Fitting an antibody Fv to ferrous iron transport protein A

A lysine, set between a leucine and an aspartate in a surface loop, marked the binding site on bacterial ferrous iron transport protein A. This short stretch offered a hydrophobic side chain, a positive charge and a negative charge in succession. Neighbouring strands, loops and helices completed the site.

Target sequence: MTLDDLRTGEKGRVVRLEATGPFKKRLLEMGFVAGAEVEVIRYAPLKDPVEFRVKGYHVSLRHEEAARIVVEPA

Starting antibody Fv: VH: EVQLVESGGALVQPGRSLRLSCAASGFTIDFKYMHWVRQAPGKGLEWVSGIRVKNGDTGYADSVKGRFTISRDNAKNSLYLQVNSLRAEDTALYYCVKDYYDIDPETDESIDTDYWGQGTLVTVSS VL: DIVMTQFPLSLPVTPGEPASISCRSSQSLLASNGYNYLDWYLQKPGQSPQLLIYLASNRASGVPDRFSGSGSGTDFTLKISRVEAEDVGVYYCMQMYDLPTFGQGTRLEIK

The two are predicted to dock like this:
């Protein structure tokens, strides 16, 4: 499952990133590292960005970006 | 050869309903964001409704909320707009649109583009 | 709704000269992921609209490099370094930070 499969209030734990290059670096800098816990703050069906909490901060991703973050239920 | 072909526009009286259709070819809609955008004669563009086809989530402009319903049929590779309680201000050319948000963010240099159909005309006579 | 305001609304230009179109949003389009959710479209006479610029500054596939987008937050600009006859049409900015809204359009025409 990916981070984009979660809904408001649900949590996941990062397993891996299906990303490379500058995009992967950007995700890592935001805190999406293996083992990190991520909470969906606000899932918007067509609104970009989708809001998450990771490492105590709110971060925003596009739906397509969230779909590249493989998670397991936390 | 991406194509979006809209149909179902007609001349109707206020208060009536229509079902607009959009047949997609050259790609599958399964993972796409699809939209309806309208343009009144001689006027600018107005976003009407959108759908995240992967999960069926939808959005609507305030001007059509409660009257219009977007839907899709993945097996027919088609998008629909049910337009109810039509008003004179709904008179417009209605475009079916595939947006670019399914583009891979890792390869921004060769990003695909959006695609628009030719539109289907809805005329609501007072 | 986020209101998008374009200026000028009418832009006569001499071929070969530069053109600049401005777009202002009623609230910031800059998300915490670093993207500005602002796109530019061109509708040529008798045609459907086509994407020119996405996420404020990225040219869509097939768009000539004489088109460029810039800006951040609430103020955005589309520039054409040397206008050609084929650039005639109406230019729209559109935000996708929230439910999409378009600017009023800027009509570019040859004088």
């Amino acid at each position: 499952m990916t981070l984009d499969d979660l809904r408001t209030g649900e949590k996941g734990r990062v397993v891996r990133l299906e990303a490379t290059g500058p995009f992967k670096k950007r995700l890592l800098e935001m805190g999406f590292v293996a083992g990190a816990e991520v909470e969906v703050i606000r899932y918007a069906p067509l609104k970009d960005p989708v809001e998450f909490r990771v490492k105590g901060y709110h971060v925003s991703l596009r739906h397509e970006e969230a779909a590249r973050i493989v998670v397991e239920p936390a | 050869e991406v194509q979006l072909v809209e149909s179902g526009g007609a001349l109707v009286q206020p208060g009536r309903s229509l079902r607009l259709s959009c047949a997609a070819s050259g790609f599958t809609i399964d993972f796409k964001y699809m939209h309806w955008v309208r343009q009144a004669p001689g006027k600018g563009l107005e976003w009407v409704s959108g759908i995240r086809v992967k999960n069926g989530d939808t959005g609507y402009a305030d001007s059509v909320k409660g009257r219009f319903t977007i839907s899709r049929d993945n097996a027919k590779n088609s998008l629909y707009l049910q337009v109810n309680s039509l008003r004179a201000e709904d008179t417009a050319l209605y475009y079916c649109v595939k947006d670019y948000y399914d583009i891979d963010p890792e390869t921004d240099e060769s990003i695909d583009t959006d695609y628009w159909g030719q539109g289907t005309l809805v005329t609501v006579s007072s | 709704d986020i209101v998008m305001t374009q200026f000028p609304l009418s832009l006569p230009v001499t071929p070969g000269e530069p053109a600049s179109i401005s777009c202002r949003s009623s609230q910031s389009l800059l998300a915490s992921n670093g993207y500005n959710y602002l796109d530019w479209y061109l509708q040529k006479p008798g045609q459907s609209p086509q994407l020119l610029i996405y996420l404020a500054s990225n040219r869509a596939s097939g768009v000539p490099d004489r088109f460029s987008g810039s800006g951040s937050g609430t103020d955005f600009t589309l520039k054409i370094s040397r206008v050609e006859a084929e650039d005639v049409g109406v230019y729209y900015c559109m935000q996708m930070y929230d439910l999409p809204t378009f600017g009023q359009g800027t009509r570019l025409e040859i004088k």

Every structure and outcome here reflects a computational view of the interface, and none was measured in a laboratory. Numbering runs sequentially along each chain rather than by an antibody scheme. Binder residues are marked heavy or light, and unmarked residues belong to the target.

In the starting model, heavy Tyr33 and heavy Trp47 lay against Leu46, and light Asp98 paired with the lysine, Lys47. Heavy CDR-H3 reached Thr20 and Phe23, while light CDR-L1 covered Pro49, Ser60 and Arg62. Each mutant was made from and compared with the working design, meaning the best one up to that point.

1. The heavy Y33G mutant was expected to bind the target more weakly than the starting design. The tyrosine, in CDR-H1, had rested against Leu46 and His63, and with glycine there the Fv could not be placed reliably. Removing the ring probably left those side chains without a packing partner. The mutation was dropped.

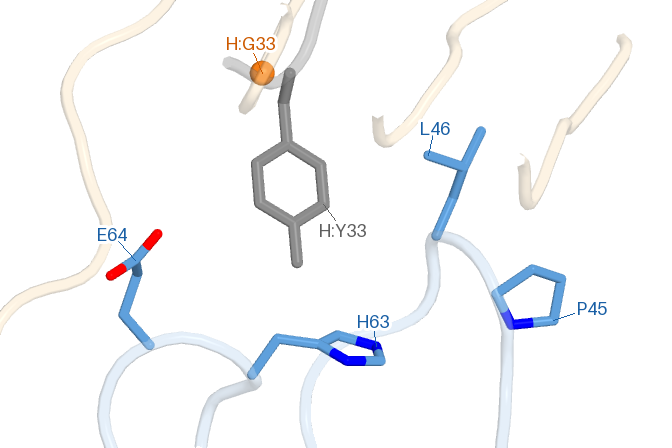
Heavy Y33G is shown with target Leu46, His63 and Glu64, with the old side chain in gray, the new one in orange and target residues in blue. These views use one predicted model apiece and draw its polar contacts as dashes; a bond that most other predictions lack is treated as absent in the text.

2. Light Y37D was predicted to weaken binding. This CDR-L1 tyrosine had contacted Asp48 and Arg62, whereas the mutant gave no dependable bound structure. Aspartate might in principle pair with the arginine, but it is short and would bring negative charge toward Asp48, so a broad neutral ring seemed the better fit. The tyrosine stayed.

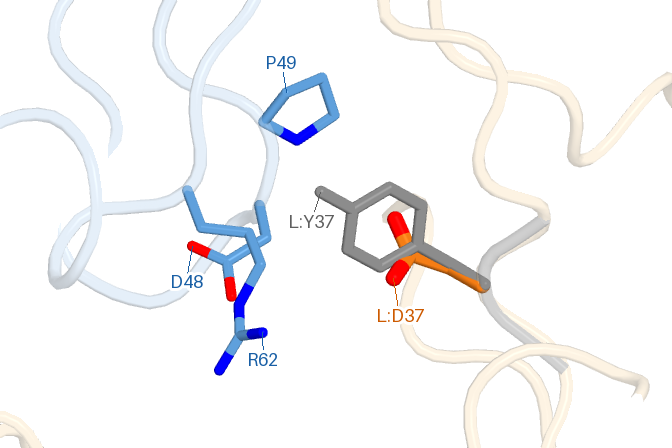
Light Y37D is shown with target Asp48, Pro49 and Arg62.

3. Checked in silico, heavy P105D with heavy S110A looked like a downgrade. Both lay in CDR-H3, where the proline had leaned on Phe23 and the serine had made no lasting contact. The mutant's placement was uncertain. A carboxylate is a poor partner for a phenyl ring, although the serine change could also have disturbed the loop. Neither was kept.

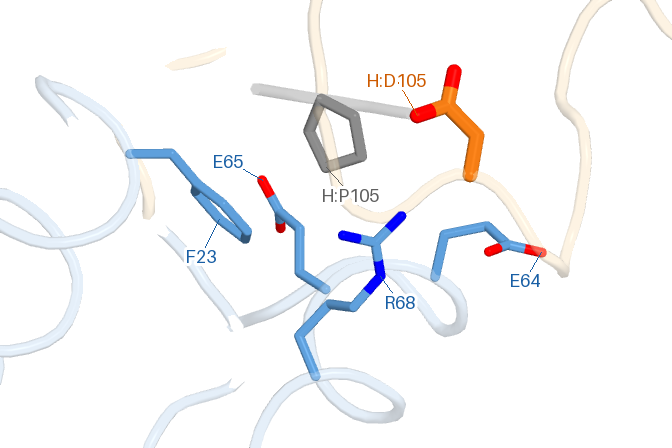
Heavy P105D is shown with target Phe23, Glu64, Glu65 and Arg68.

4. The mutant combining light M96N and light P100D probably bound far more strongly, according to the prediction, and became the working design. In CDR-L3, the methionine had only grazed Asp48, whereas the asparagine settled against Lys47. Light position 100 had no steady contact before or after. Nearby, light Leu99 gained packing with Pro45 and a backbone hydrogen bond to Asp48, and heavy Tyr33 gained a hydrogen bond to Glu64. The pair may have reshaped CDR-L3 to suit the charged target loop, but their contributions could not be separated.

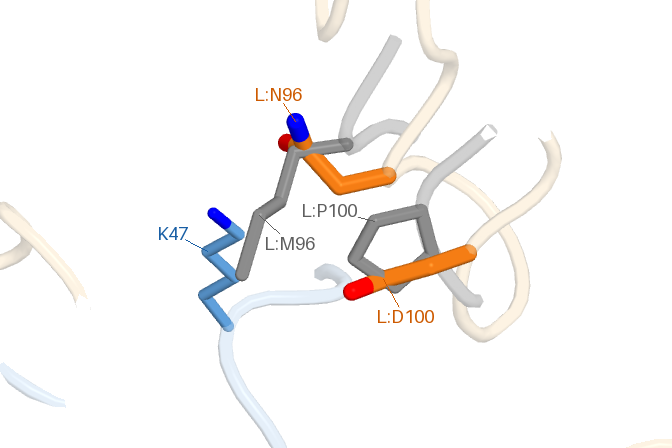
Light M96N and light P100D are shown with target Lys47.

5. When it came to heavy N55G with heavy I103F, predicted binding got much worse. The CDR-H2 asparagine had hydrogen-bonded to Tyr43, and the CDR-H3 isoleucine had held Arg62 through packing and a backbone hydrogen bond. Neither replacement kept a steady contact. Heavy Arg52 picked up Pro45 and Leu46, but the bonds from heavy Tyr33 to Glu64 and heavy Glu106 to Thr20 were lost, suggesting a wider shift. The pair was discarded.

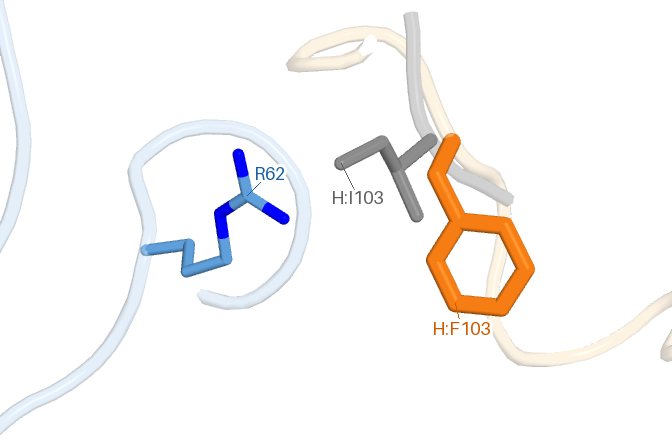
Heavy I103F is shown with target Arg62.

6. One would have expected the heavy Y33P mutant to bind far more weakly than the working design. By now the tyrosine packed against Leu46 and Lys47 and hydrogen-bonded to Glu64. Proline supplies neither the reach nor the hydroxyl, and it may also have strained CDR-H1. No convincing complex emerged, and tyrosine was retained.

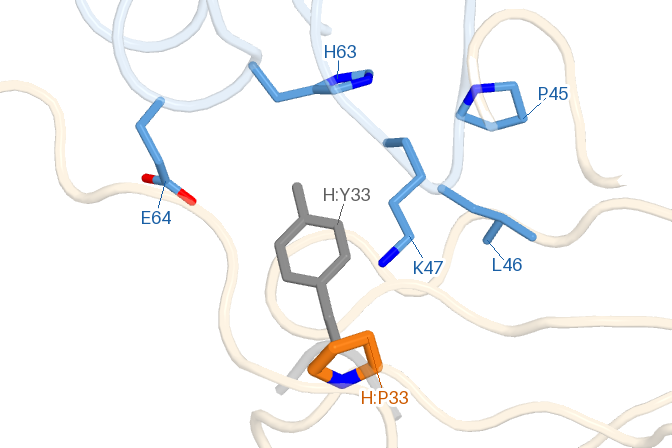
Heavy Y33P is shown with target Leu46, Lys47 and Glu64.

7. Heavy G50Y with light S32L was expected to weaken binding greatly. The CDR-H2 glycine had just brushed Leu46, and the CDR-L1 serine had hydrogen-bonded to the backbone of Ser60. The mutant had no trustworthy bound arrangement. Tyrosine may have crowded Leu46, and leucine lacks the serine's hydroxyl, so either could have been responsible. Both were set aside.

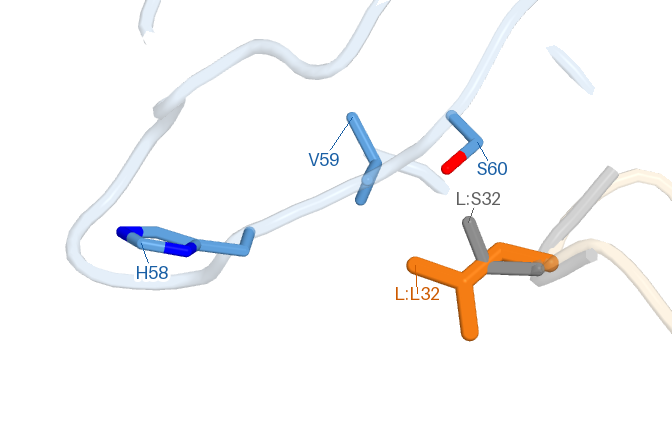
Light S32L is shown with target His58, Val59 and Ser60.

8. Examined computationally, light S32G with light Y97G looked like a major downgrade and was not kept. The serine had bonded to the Ser60 backbone, and the CDR-L3 tyrosine had lain against Pro49. Without these side chains, the binding geometry was unresolved. Aromatic rings pack well on proline, which made the ring a plausible loss, though its cost was not isolated.

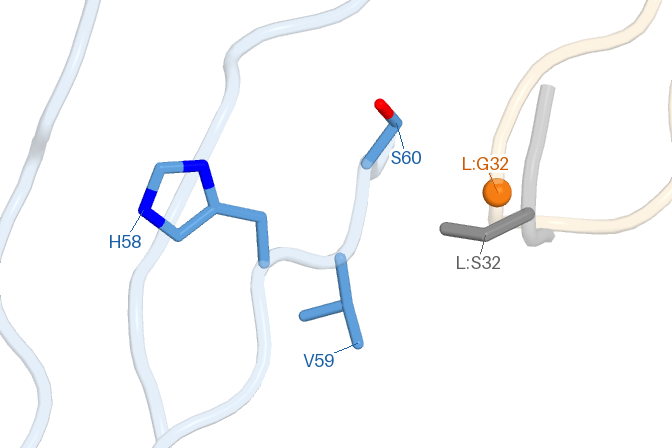
Light S32G is shown with target His58, Val59 and Ser60.

9. The heavy Y33W mutant, as modelled, probably bound much less strongly. Tryptophan kept an aromatic surface where tyrosine had met Leu46, Lys47 and Glu64, yet the Fv found no reliable position. Aromatic character alone was apparently insufficient, perhaps because the indole is bulkier and has no hydroxyl. Tyrosine again stayed.

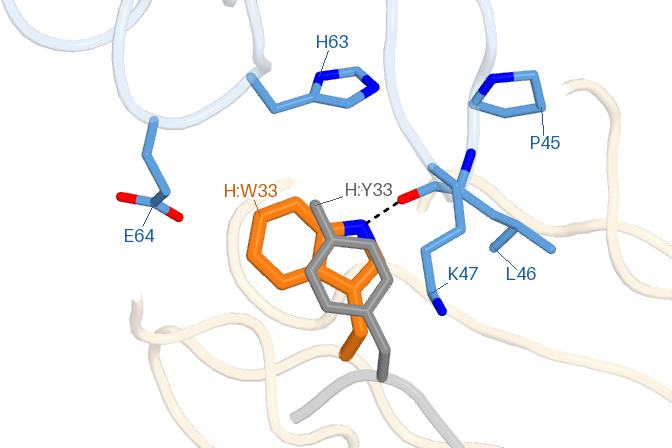
Heavy Y33W is shown with target Leu46, Lys47, His63 and Glu64.

10. As for heavy P105D alone, computed binding got far worse. The proline had touched Phe23 and Glu65, but the aspartate made no stable contact. Heavy Glu106 lost its hydrogen bonds to Thr20, and heavy Ile103 shifted its packing from Arg62 to Glu64. Repulsion from Glu65 or loss of proline's rigidity may have displaced the loop. The mutation was thus unfavourable even without heavy S110A, and it was rejected.

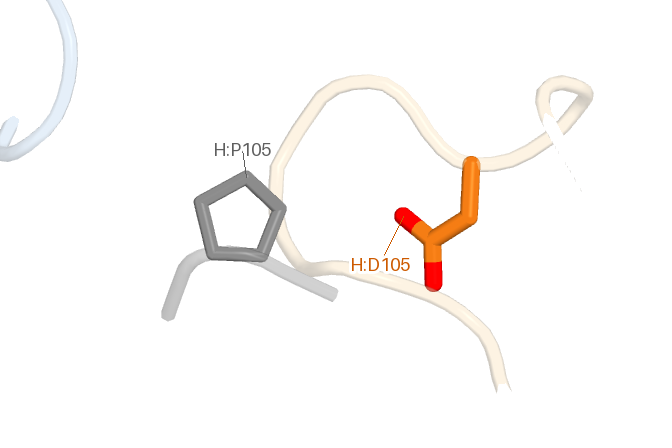
Heavy P105D is shown, with no target residue near enough to be drawn.

11. The mutant carrying heavy D57P and light D39N was expected to bind far more weakly. Heavy Asp57, in CDR-H2, had formed a salt bridge with Arg7, hydrogen-bonded to Tyr43 and packed against Tyr43 and Pro45. Light Asp39, in CDR-L1, had formed a salt bridge with Lys47. The mutant could not be positioned with confidence, plausibly because both basic residues lost an acidic partner. Both aspartates were retained.

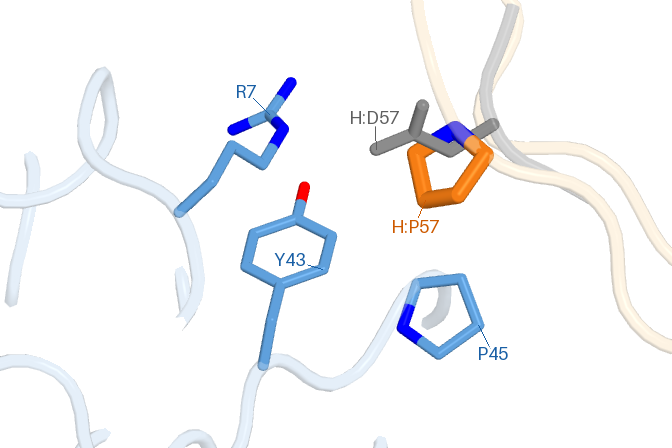
Heavy D57P is shown with target Arg7, Tyr43 and Pro45.

12. Heavy D108G was predicted to improve binding and entered the working design. The CDR-H3 aspartate had made no persistent contact, whereas the glycine backbone hydrogen-bonded to Arg62. Heavy Lys54 gained a salt bridge with Asp5, and the heavy Tyr100 backbone bonded to Lys47, although heavy Asp99 lost its salt bridge to that lysine. Heavy Ile103 moved its packing from Arg62 to Phe23, which heavy Pro105 released. Glycine's flexibility probably let the loop settle into a better fit.

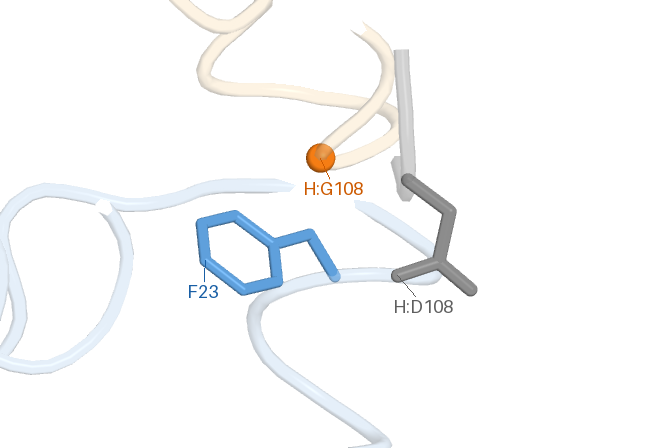
Heavy D108G is shown with target Phe23.

13. Tested in silico, light N96F looked like a severe downgrade. The asparagine had sat against Lys47, and phenylalanine left the complex poorly defined. A large nonpolar ring probably fitted badly beside this charged loop, in keeping with the earlier gain when methionine was among the residues replaced. Asparagine was kept.

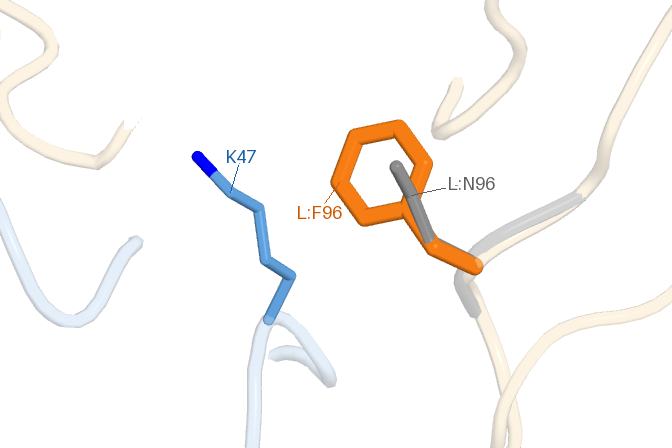
Light N96F is shown with target Lys47.

14. The heavy Y33G mutant, remade on the current working design, probably bound far less strongly by the prediction. The tyrosine had packed against Leu46 and Lys47, and glycine again gave no credible placement. This working design showed no bond from the tyrosine to Glu64, so the result pointed to the ring's packing as important in itself. The mutation was dropped.

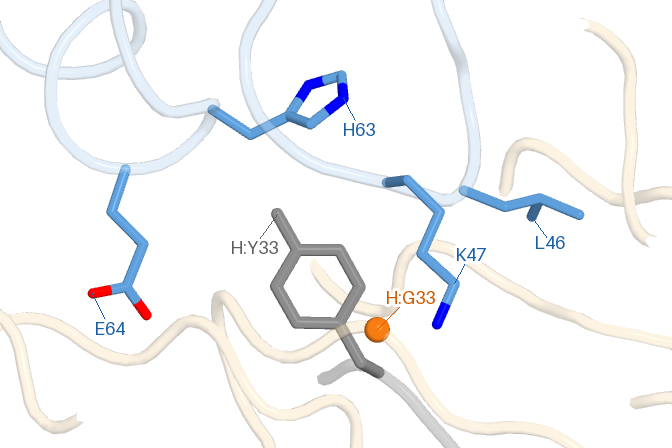
Heavy Y33G is shown with target Leu46, Lys47, His63 and Glu64.

15. With heavy R52N and heavy I103F together, modelled binding got much worse. The CDR-H2 arginine had formed a salt bridge with Asp4 and lain against Leu46 and His63, while asparagine only skimmed Pro45 and Leu46. The isoleucine had packed against Phe23 and Glu64, with a backbone bond to Arg68, whereas phenylalanine sat on Arg62 and Glu65. Heavy Lys54 lost Asp5, and CDR-H3 lost backbone bonds to Thr20 and Phe23. Lost charge and a displaced loop could both have contributed, and neither mutation was kept.

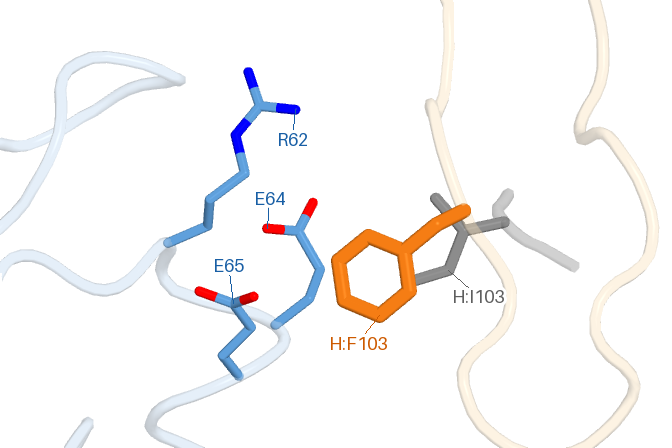
Heavy I103F is shown with target Arg62, Glu64 and Glu65.

16. One would have expected the mutant with light Y35K and light Y97W to bind more tightly, and it became the working design. Light Tyr35, in CDR-L1, had hydrogen-bonded to Arg26 and Glu65 and packed against Arg62, yet the lysine held no steady contact. The tryptophan preserved the packing on Pro49. These local contacts did not explain the gain. However, heavy Tyr100 now packed against and hydrogen-bonded to Arg62, and the heavy Thr107 backbone bonded to Arg26, so CDR-H3 may have taken over vacated space. Neither mutation could be credited alone.

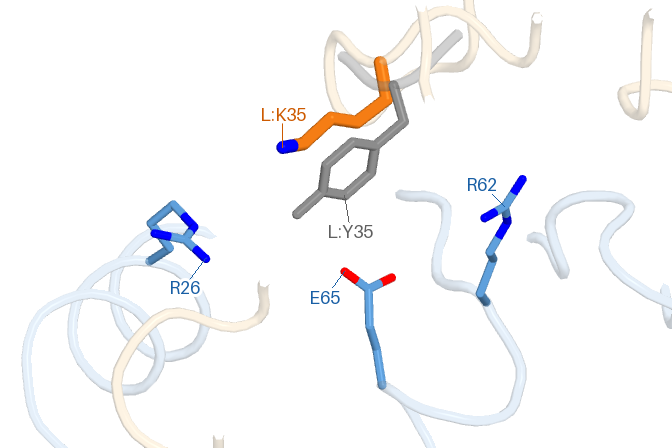
Light Y35K is shown with target Arg26, Arg62 and Glu65.

17. Heavy R52N with light N96G was expected to weaken binding sharply. The arginine had engaged Asp4 and His63, but its replacement scarcely reached Leu46. Light Asn96 had packed against Lys47, bonded backbone to backbone with Asp48 and hydrogen-bonded to Arg62, whereas glycine made only glancing contacts. Heavy Asp99 regained its salt bridge with Lys47, but heavy Tyr33 lost His63 and Glu64, and heavy Lys54 lost Asp4. Shortening either side chain may have loosened this polar network, and the pair was discarded.

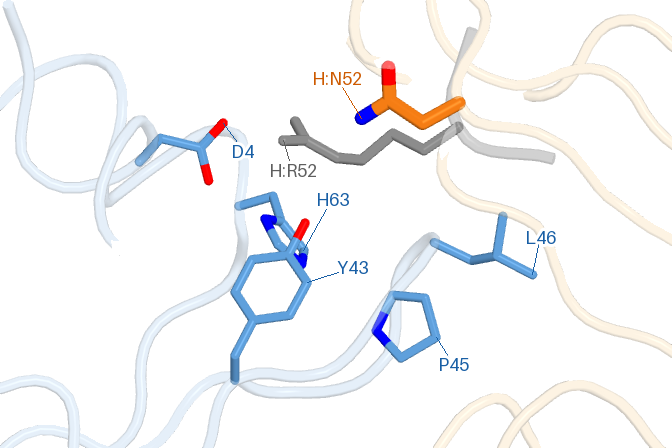
Heavy R52N is shown with target Asp4, Leu46 and His63.

The best design overall was mutant 16, which carried heavy D108G together with light Y35K, M96N, Y97W and P100D. It was predicted to bind far better than the start, and its interface was modelled with confidence.

Final sequence: VH: EVQLVESGGALVQPGRSLRLSCAASGFTIDFKYMHWVRQAPGKGLEWVSGIRVKNGDTGYADSVKGRFTISRDNAKNSLYLQVNSLRAEDTALYYCVKDYYDIDPETGESIDTDYWGQGTLVTVSS VL: DIVMTQFPLSLPVTPGEPASISCRSSQSLLASNGKNYLDWYLQKPGQSPQLLIYLASNRASGVPDRFSGSGSGTDFTLKISRVEAEDVGVYYCMQNWDLDTFGQGTRLEIK

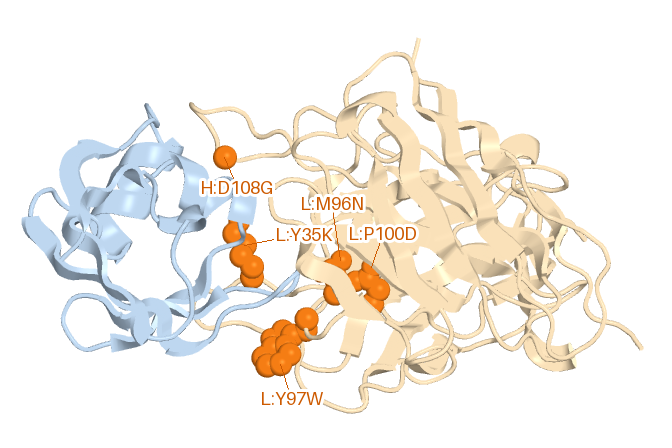
The whole final complex is shown with the target in pale blue, the binder in pale orange and the side chains that differ from the start as orange spheres.

The predictions favoured a close fit around the target loop from Pro45 to Pro49. The clearest requirement was tyrosine at heavy 33, against Leu46 and Lys47, where glycine, proline and tryptophan all fared worse. Light 96 did best with a compact polar asparagine, which reached Lys47, Asp48 and Arg62. Tyrosine at light 37 and an aromatic ring at light 97 covered Pro49.

Around that core, the favoured designs kept complementary charges, with heavy Arg52 and heavy Lys54 facing the Asp4 and Asp5 patch and heavy Asp57 facing Arg7. They also kept small hydrogen-bonding residues, with heavy Asn55 at Tyr43 and light Ser32 at Ser60. These preferences rested on modelled contacts and paired mutations, so they were less certain. In CDR-H3, the predictions favoured proline at heavy 105 and glycine at heavy 108, in a loop that laid heavy Ile103 on Phe23 and offered backbone hydrogen bonds to Thr20, Phe23 and Arg26.

The computed outcomes argued directly against replacing heavy Tyr33, against aspartate at light 37 or heavy 105, and against phenylalanine at light 96. Heavy R52N and heavy I103F also looked worth avoiding, although each appeared only alongside another mutation.